# Side-chain swaps in a minibinder for a Tetrahymena protein

The target was a cyclic nucleotide-binding domain protein from Tetrahymena thermophila.

Target sequence: MIQQNKYFQDLKIFLNSPLQSHQVLHIDLNKNQIGDEGAQNLGFSLAKCTNLSKLVLDLNENKIGAIGVSGIGSALEKCKNLSNLTLNIDKNQIDDKSASQLGSALANCTNLSNLTLNLRCNNIGTIGVQGLGLALAKCINLSNLELNLGVNQINAIGTSSLGFSLAECSNLSNLILYLQSNQIGDEGVLGLSFALGKCTNLSNLELCLQFNQIGDESVLGLGSALTKCTNLSNLTLDLGFNQIGNEGASSLGFALSKFTNLSNLELSLDQNQIGDDGAQGLGSGLGKCNNLQKLVLALSYFHQFKIKVQTK

Starting binder sequence: SSSTTTSTARRRLKDENGVQDIVVTVTKTETDDEGRKDVKIVITAKGGPITSEAVEIAFDYAYSN

The two are predicted to dock like this:
């Protein structure tokens, strides 16, 4: 029982292939300047691949915008057997309209159980991520999601809305969410945290929130919400390059100490404002996790600054 | 240009539940800040889960040089 696995690096070669025979297909066209027209031609041929169950489509850095995404989306709607999709569209020209159109197309892929959607370094804002979220909420069979929205402009409201939509994915057991560099802030993290606390079937969570101007205000809430995911065994939480101080680090340690079933924890807090007191508070809390088999902890080691303070 | 060093310590711990071996790996990367280093601490345990003593030993190892 051997699957037909096909790999293409040339659009013209793919267009001339036996399109109906493909069941597992990988098209690698990264940095090929295919543009909207090339993406539409690709979509036209993909629409004829009616026996696909697994698709990997690498389209990073191709100057694809709304017209190209619409073509790809229309094709995906015709792949009724598709259960596994990896779509890499990093560093293209995806805006809110394009993101919403892609979401609508994915909502029609009703057999999807595994989705990797990479939209890093585009022009997606709050409206675009709301459209994607609403569509993902309709993917009722989704159990594994990797969503990369890093280096966009989804802001606090978009982040909260995405969280609310993910909470409706009741079969989700594995979530990888990259949200670095999106101007999320404490308010966005609090909204996301509330929503993630409802994802009680998660067993694996990776959450990247680097470069989001996150301070102490939200990290207690984040940690507390995650402990409501009582089936969680693996947690990777990347809060590097934010504004978390000693109080935030100690609060996070306290919140995470409430885990009773977590086996593996990777926690990154490098490039924050955490000194020795914060590191001690964090470590004290983490030492109370009863089931940890592996702990990876990234911090920045600081020499304490002596500040000459005038007391009067 | 950053520089990176990695060191490993192995410790045998005894408690009321038996003998546990821990491995602590510390990776330090020098940054552009004055003497500041990014520190990655990896703790693994055999013979039981990571304890608060193991975490304290790992921090002592990482920060005491």
């Amino acid at each position: 029982m051997i699957q037909q696995n096909k790999y293409f690096q040339d659009l013209k070669i793919f267009l001339n292939s036996p399109l109906q025979s493909h069941q597992v297909l990988h098209i690698d066209l990264n940095k090929n300047q295919i543009g909207d027209e090339g993406a539409q031609n690709l979509g036209f041929s993909l629409a004829k691949c009616t026996n696909l169950s697994k698709l990997v489509l690498d389209l990073n850095e191709n100057k694809i915008g709304a017209i190209g995404v619409s073509g790809i989306g229309s094709a995906l709607e015709k792949c009724k057997n598709l259960s596994n999709l990896t779509l890499n569209i990093d560093k293209n020209q995806i805006d809110d309209k394009s993101a919403s159109q892609l979401g609508s197309a994915l909502a029609n892929c009703t057999n999807l159980s595994n989705l990797t959607l990479n939209l890093r370094c585009n022009n997606i804002g709050t409206i675009g991520v709301q459209g994607l979220g609403l569509a993902l909420a309709k993917c009722i069979n989704l159990s594994n999601l990797e969503l990369n929205l890093g280096v966009n402009q989804i802001n606090a409201i978009g982040t909260s809305s995405l969280g609310f939509s993910l909470a409706e994915c009741s079969n989700l057991s594995n979530l990888i969410l990259y949200l670095q560099s999106n101007q999320i802030g404490d308010e966005g993290v609090l909204g996301l945290s509330f929503a993630l606390g409802k994802c009680t079937n998660l067993s694996n969570l990776e959450l990247c929130l680097q470069f989001n101007q996150i301070g102490d205000e939200s990290v207690l809430g984040l940690g507390s919400a995650l402990t409501k995911c009582t089936n969680l065994s693996n947690l990777t939480l990347d809060l590097g390059f934010n504004q978390i101080g000693n109080e935030g680090a100690s609060s996070l340690g306290f919140a995470l100490s409430k885990f009773t079933n977590l086996s593996n924890l990777e926690l990154s807090l490098d490039q924050n404002q955490i000194g020795d007191d914060g590191a001690q508070g964090l470590g004290s809390g983490l030492g109370k996790c009863n089931n940890l088999q592996k702990l990876v902890l990234a911090l920045s080691y600081f020499h304490q600054f002596k500040i000459k303070v005038q007391t009067k | 240009s950053s520089s990176t060093t990695t060191s490993t310590a192995r410790r045998r711990l005894k408690d009321e539940n038996g003998v546990q071996d821990i491995v602590v790996t510390v990776t330090k990367t020098e940054t552009d800040d004055e003497g500041r280093k990014d520190v990655k601490i990896v703790i693994t345990a055999k013979g039981g889960p990571i304890t608060s003593e193991a975490v304290e030993i790992a921090f002592d190892y990482a920060y005491s040089n």

All structures here were predicted, and each outcome was computed from the modelled interface rather than measured.

Round 1. Swapping I to V at both positions 41 and 50 of the binder made the design rank far lower than the start, which remained the template. In the binder's third strand, I41 had made a backbone hydrogen bond with target L297. In a loop, I50 had bonded to the backbone of target L292 and rested against the stretch from L292 to L295. The variant could not be placed reliably on the target. Valine is a carbon shorter than isoleucine, so lost packing around position 50 was a plausible cause, though the swaps were not separated.

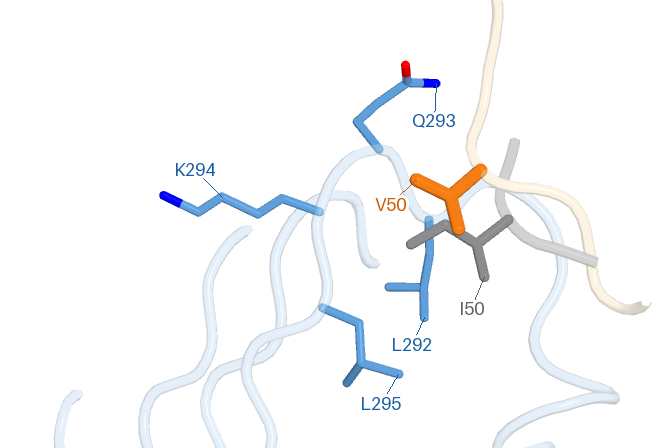
I to V at binder position 50 beside target L292, Q293, K294 and L295, with the old side chain in gray, the new one in orange and target residues in blue. In every panel, a dashed line is a polar contact in that particular model; the text follows the consensus of the predictions, so the two can differ.

Round 2. Y to T at position 63, in the binder's helix, left the ranking about level, and the template stayed. The tyrosine had leaned on target Y301, whereas the threonine touched target I307. The aromatic pairing appeared dispensable here, or else the new contact made up for it.

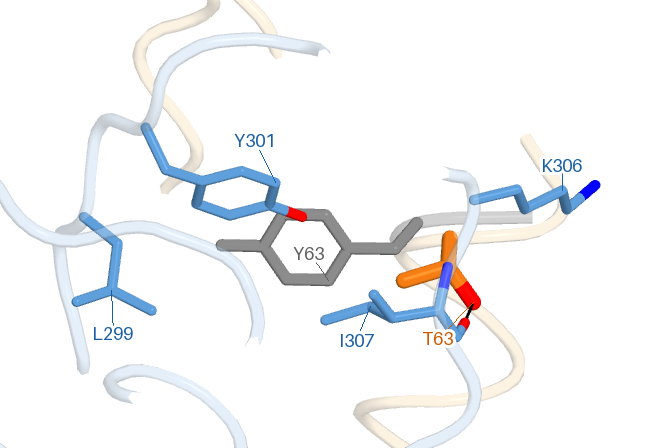
Y to T at binder position 63, with target L299, Y301, K306 and I307.

Round 3. With F to V at position 59, predicted affinity was far lower, and the swap was dropped. From the binder's helix, F59 had reached both a target helix, at A279 and G283, and a target strand, at L297. The valine version had no dependable bound arrangement. A glycine such as G283 leaves room for a broad ring to lie against a helix, and valine was probably too short to fill that space.

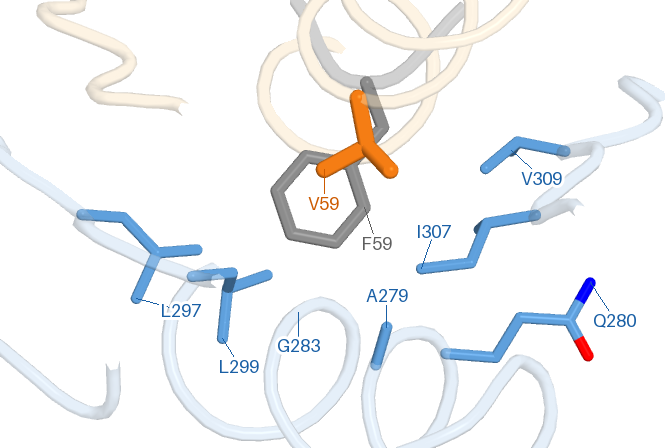
F to V at binder position 59, with target A279, Q280, G283, L297 and L299.

Round 4. R to M at position 36, in the binder's third strand, ranked about the same and was not adopted. The arginine had hydrogen-bonded to target Q271 while lying against S300 and F302. Methionine gave up the bond but kept the packing, and binder S52 traded its packing on target G287 for a hydrogen bond to that residue's backbone. A long, flexible side chain seemed to serve at position 36 even without a charge.

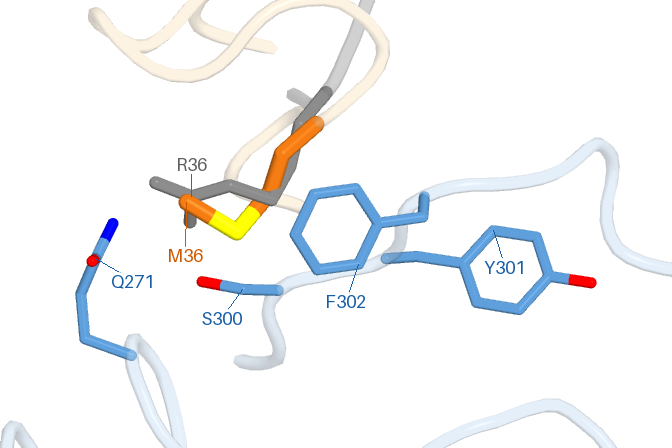
R to M at binder position 36, with target Q271, S300, Y301 and F302.

Round 5. Changing I to F at position 41 lowered predicted affinity, so the template kept its isoleucine. Phenylalanine preserved the backbone bond with target L297 and added side-chain contact with it, but binder R36 lost its hydrogen bond to target Q271. The bulky ring may have shifted how the strand sat, at a cost greater than the added contact was worth.

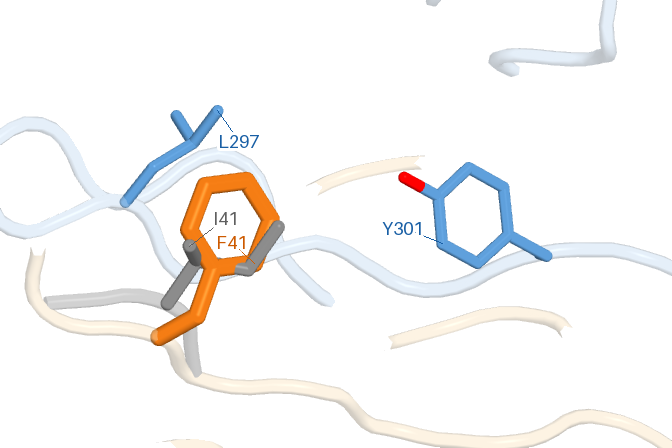
I to F at binder position 41, with target L297 and Y301.

Round 6. I to W at position 41 came with P to T at position 49, and the pair ranked far lower than the template. Binder I41 had paired with target L297, and P49, in a loop, had sat against target N290 and N291. No trustworthy complex emerged for comparison. Tryptophan might have crowded the strand, or losing the rigid proline might have loosened the loop. Neither swap was kept.

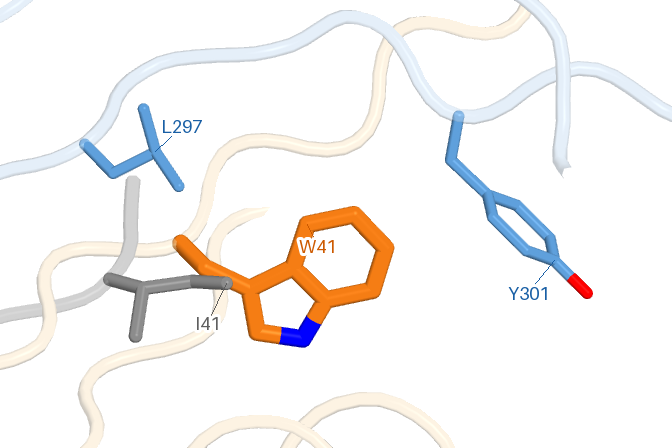
I to W at binder position 41, with the variant overlaid on the earlier design's pose beside target L297 and Y301.

Round 7. After D to R at position 38 and I to V at position 41, predicted affinity was far lower, and both swaps were discarded. Binder D38 had hydrogen-bonded to target Q271 and S300, a short way along the strand from where I41 met target L297. The variant's placement was too uncertain to read contacts from. A long, positive arginine cannot accept hydrogen bonds as aspartate does and may have fitted poorly, but it was not tested alone.

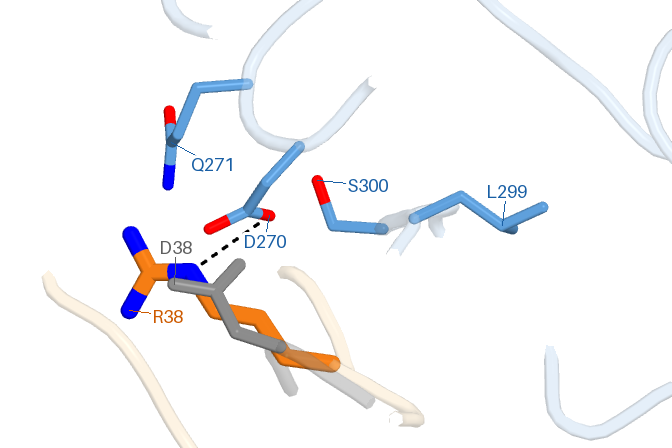
D to R at binder position 38, with target D270, Q271, L299 and S300.

Round 8. A design with R to V at position 36 and I to Q at position 41 ranked far lower, leaving the template unchanged. Binder R36 had met target Q271, S300 and F302, and I41 had bonded to target L297, but the variant found no convincing position. Valine's short reach could have contributed, as could a polar amide next to the target's leucine.

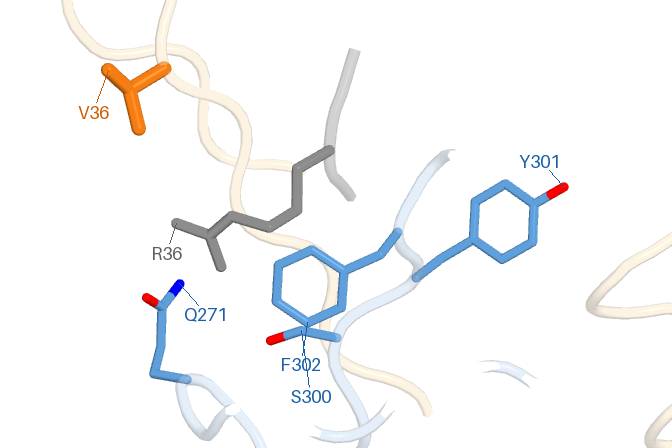
R to V at binder position 36, with the variant overlaid on the earlier design's pose beside target Q271, S300, Y301 and F302.

Round 9. K to L at position 37, T to V at position 44 and N to F at position 65 together ranked higher and became the template. Binder L37 retained the backbone bond with target Y301, and V44 lay against target K294 as the threonine had. At the binder's end, N65 had lacked a stable partner, while F65 settled against target Y301 and H303. That meeting of rings may have helped, but so may the more hydrophobic strand residues, and no one swap could take the credit.

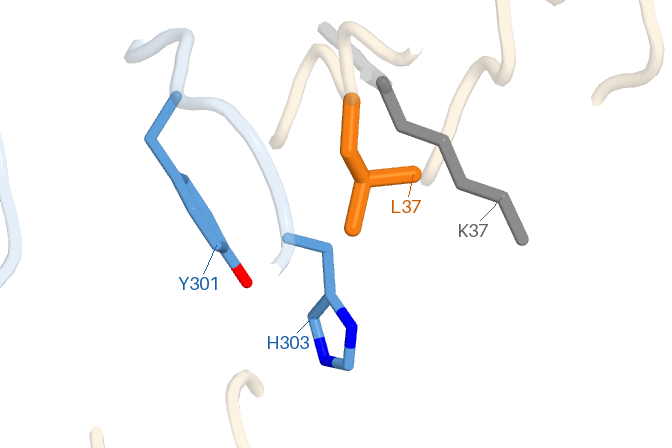
K to L at binder position 37, with target Y301 and H303.

Round 10. With V to N at position 19 and D to N at position 38, predicted affinity was higher, and both swaps joined the template. Position 19, in a binder loop, had no lasting target contact in either form. D38 had hydrogen-bonded to target S300, whereas N38 simply rested against it. Elsewhere, binder R36 gained a bond to the backbone of target N272, I41 packed against target L297, and the backbone of A62 bonded to target Y301. Binder K40 left target V296, and S52 lost its backbone bond with target G287. Removing a charge at the interface may have let the strand settle differently, though an indirect effect of position 19 was also possible.

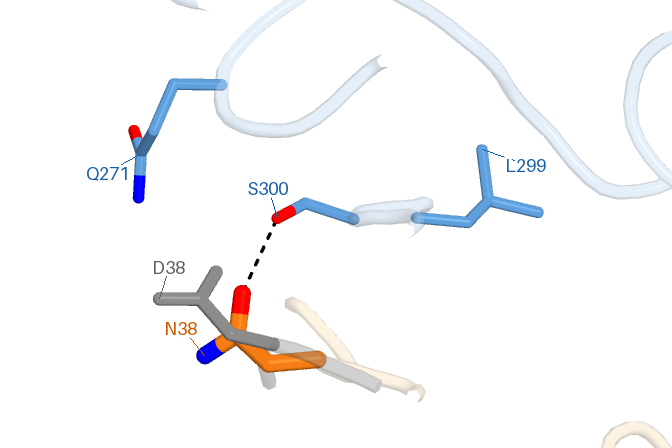
D to N at binder position 38, with target Q271, L299 and S300.

Round 11. V to I at position 39 plus V to M at position 42 ranked lower and went no further. Both strand residues kept their old contacts, with target L299 and V296 respectively, and each reached farther: I39 to target Y301 and M42 to target K294. Some earlier contacts returned too. However, binder I41 stopped packing against target L297, and binder A62 and Y63 lost hydrogen bonds to target Y301 and D276. Extra bulk on the strand may have displaced the binder's helix.

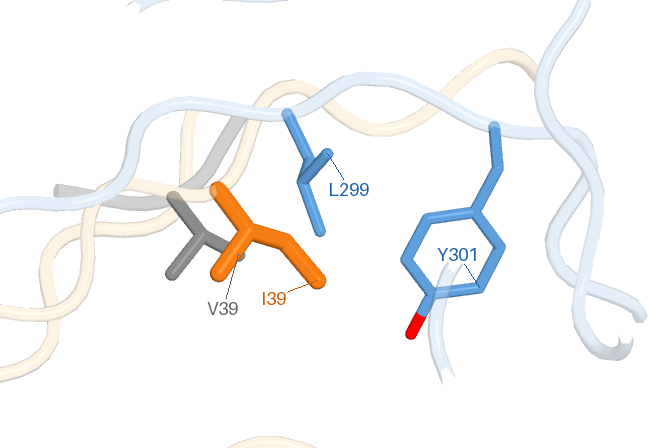
V to I at binder position 39, with target L299 and Y301.

Round 12. Swapping I to L at position 41 and F to Y at position 65 gave lower predicted affinity, so the template stood. Leucine held the backbone bond with target L297 but lost the side-chain contact. Binder F65 no longer had a stable partner in this template, and Y65 found target K306. Among other shifts, binder L37 and F59 lost their packing against target Y301 and A279. Isoleucine branches close to the backbone and may have suited the strand better than leucine, although the tyrosine's share was unknown.

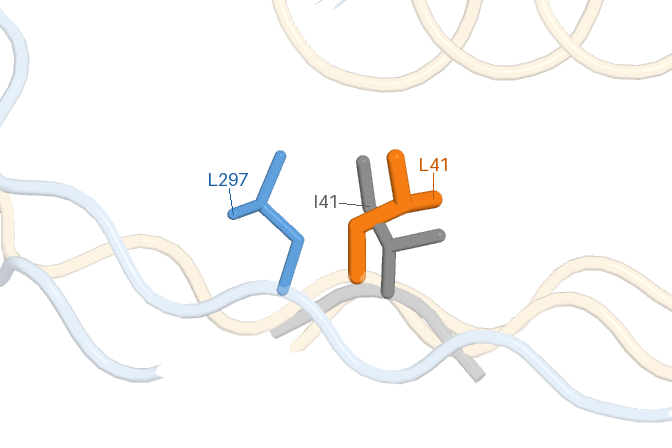
I to L at binder position 41, with target L297.

Round 13. G to V at position 35 ranked higher and was carried forward. The glycine, in the binder's third strand, had offered only a backbone bond to target H303. Valine kept it and added a side chain against the histidine, while neighbouring binder E34 came to rest on target F302. Binder R36, F59 and A62 gave up contacts with target N272, A279 and Y301, respectively. The new packing and valine's preference for strands, where glycine is floppy, probably outweighed those losses.

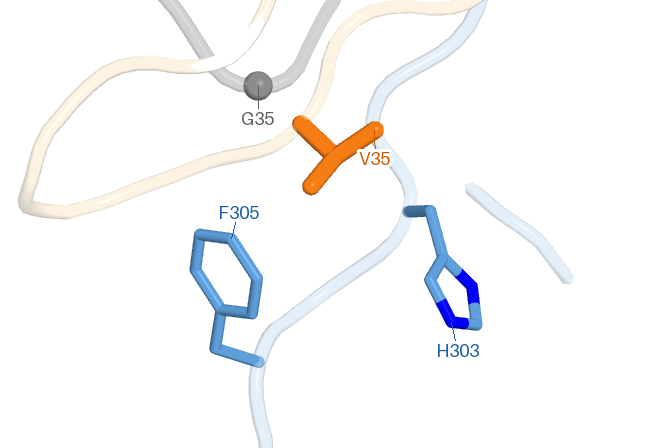
G to V at binder position 35, with target H303 and F305.

Round 14. R to L at position 36 with I to V at position 41 left predicted affinity essentially unchanged, and the template was retained. Leucine lost the arginine's hydrogen bond to target S300 but stayed against F302 and also touched Y301, while binder N38 picked up a bond to target S300. V41 kept only the backbone bond with target L297. Valine was therefore tolerable in this setting. That hinted that the accompanying swaps mattered in rounds 1 and 7, although the newer template may simply have been more forgiving.

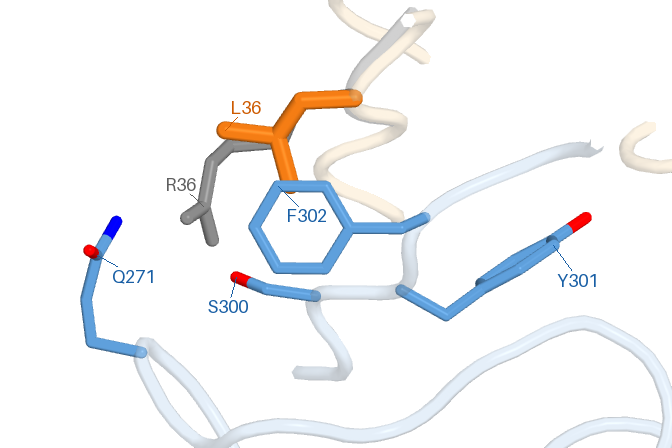
R to L at binder position 36, with target Q271, S300, Y301 and F302.

Round 15. Changing F to R at position 59 sent the design far lower in the ranking, and the phenylalanine stayed. Its ring had covered target G283 and L297, whereas arginine only grazed target Q280. Nearby, binder V55 lost contact with target L286, though L37 and N38 gained some packing along the strand. Together with round 3, this suggested that the patch needed a side chain that was both large and nonpolar.

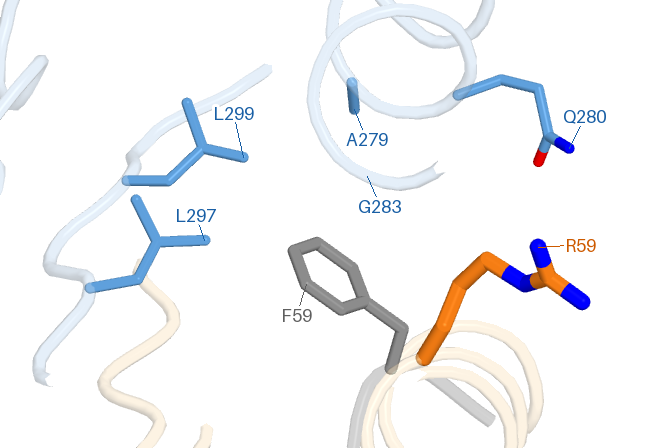
F to R at binder position 59, with target A279, Q280, G283, L297 and L299.

Round 16. For I to M at position 43, A to L at position 45 and F to L at position 59, predicted affinity was far lower, and none was kept. Binder I43 and A45 had made backbone bonds and packing contacts with target L295 and Q293, respectively, and F59 had lain over target G283 and L297. The variant yielded no reliable complex. Losing the ring fitted the earlier results at position 59, but either strand swap could also have done harm.

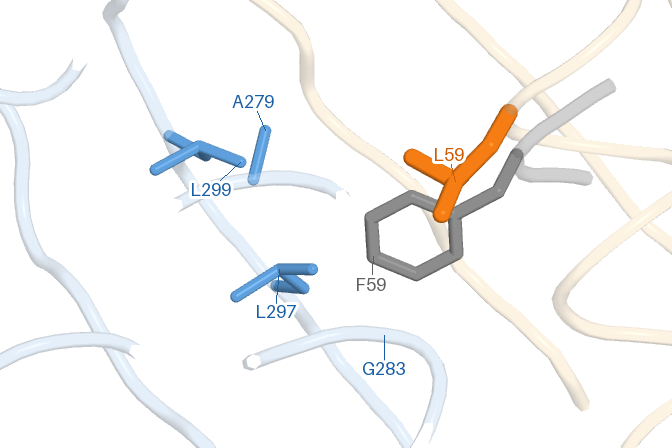
F to L at binder position 59, with target A279, G283, L297 and L299.

The best design was the template from round 13, which ranked far higher than the start and had a confidently predicted interface. It carried V to N at position 19, G to V at 35, K to L at 37, D to N at 38, T to V at 44 and N to F at 65.

Final binder sequence: SSSTTTSTARRRLKDENGNQDIVVTVTKTETDDEVRLNVKIVIVAKGGPITSEAVEIAFDYAYSF

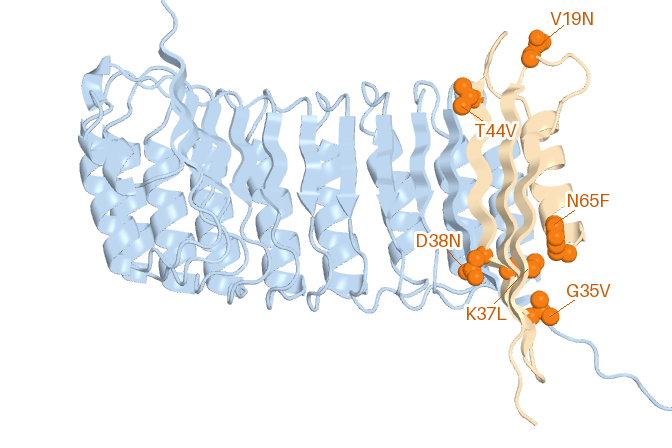
The whole final complex, with the target in pale blue, the binder in pale orange and side chains that differ from the start as orange spheres.

For this target, the predictions favored a binder strand running along the target's strand, with binder positions 35, 37, 39, 41, 43 and 45 bonded backbone to backbone with target H303, Y301, L299, L297, L295 and Q293. Nonpolar side chains of modest size suited those positions, with the clearest evidence for valine over glycine at 35 and isoleucine over phenylalanine at 41. Beyond the strand, binder I50 covered target L292 to L295, and the helix presented V55 and F59 to the target's helix. Phenylalanine was preferred at 59 in every comparison. Leucine at 37, asparagine at 38 and valine at 44 were favored only as parts of combined swaps, while positions 36 and 63 allowed some variety.

The predictions argued against a small or charged residue at binder position 59 and an aromatic ring at 41. Less certainly, because those swaps came in groups, they also disfavored arginine at 38, glutamine or leucine at 41, a shorter side chain at 50, and longer ones at 39, 42, 43 and 45.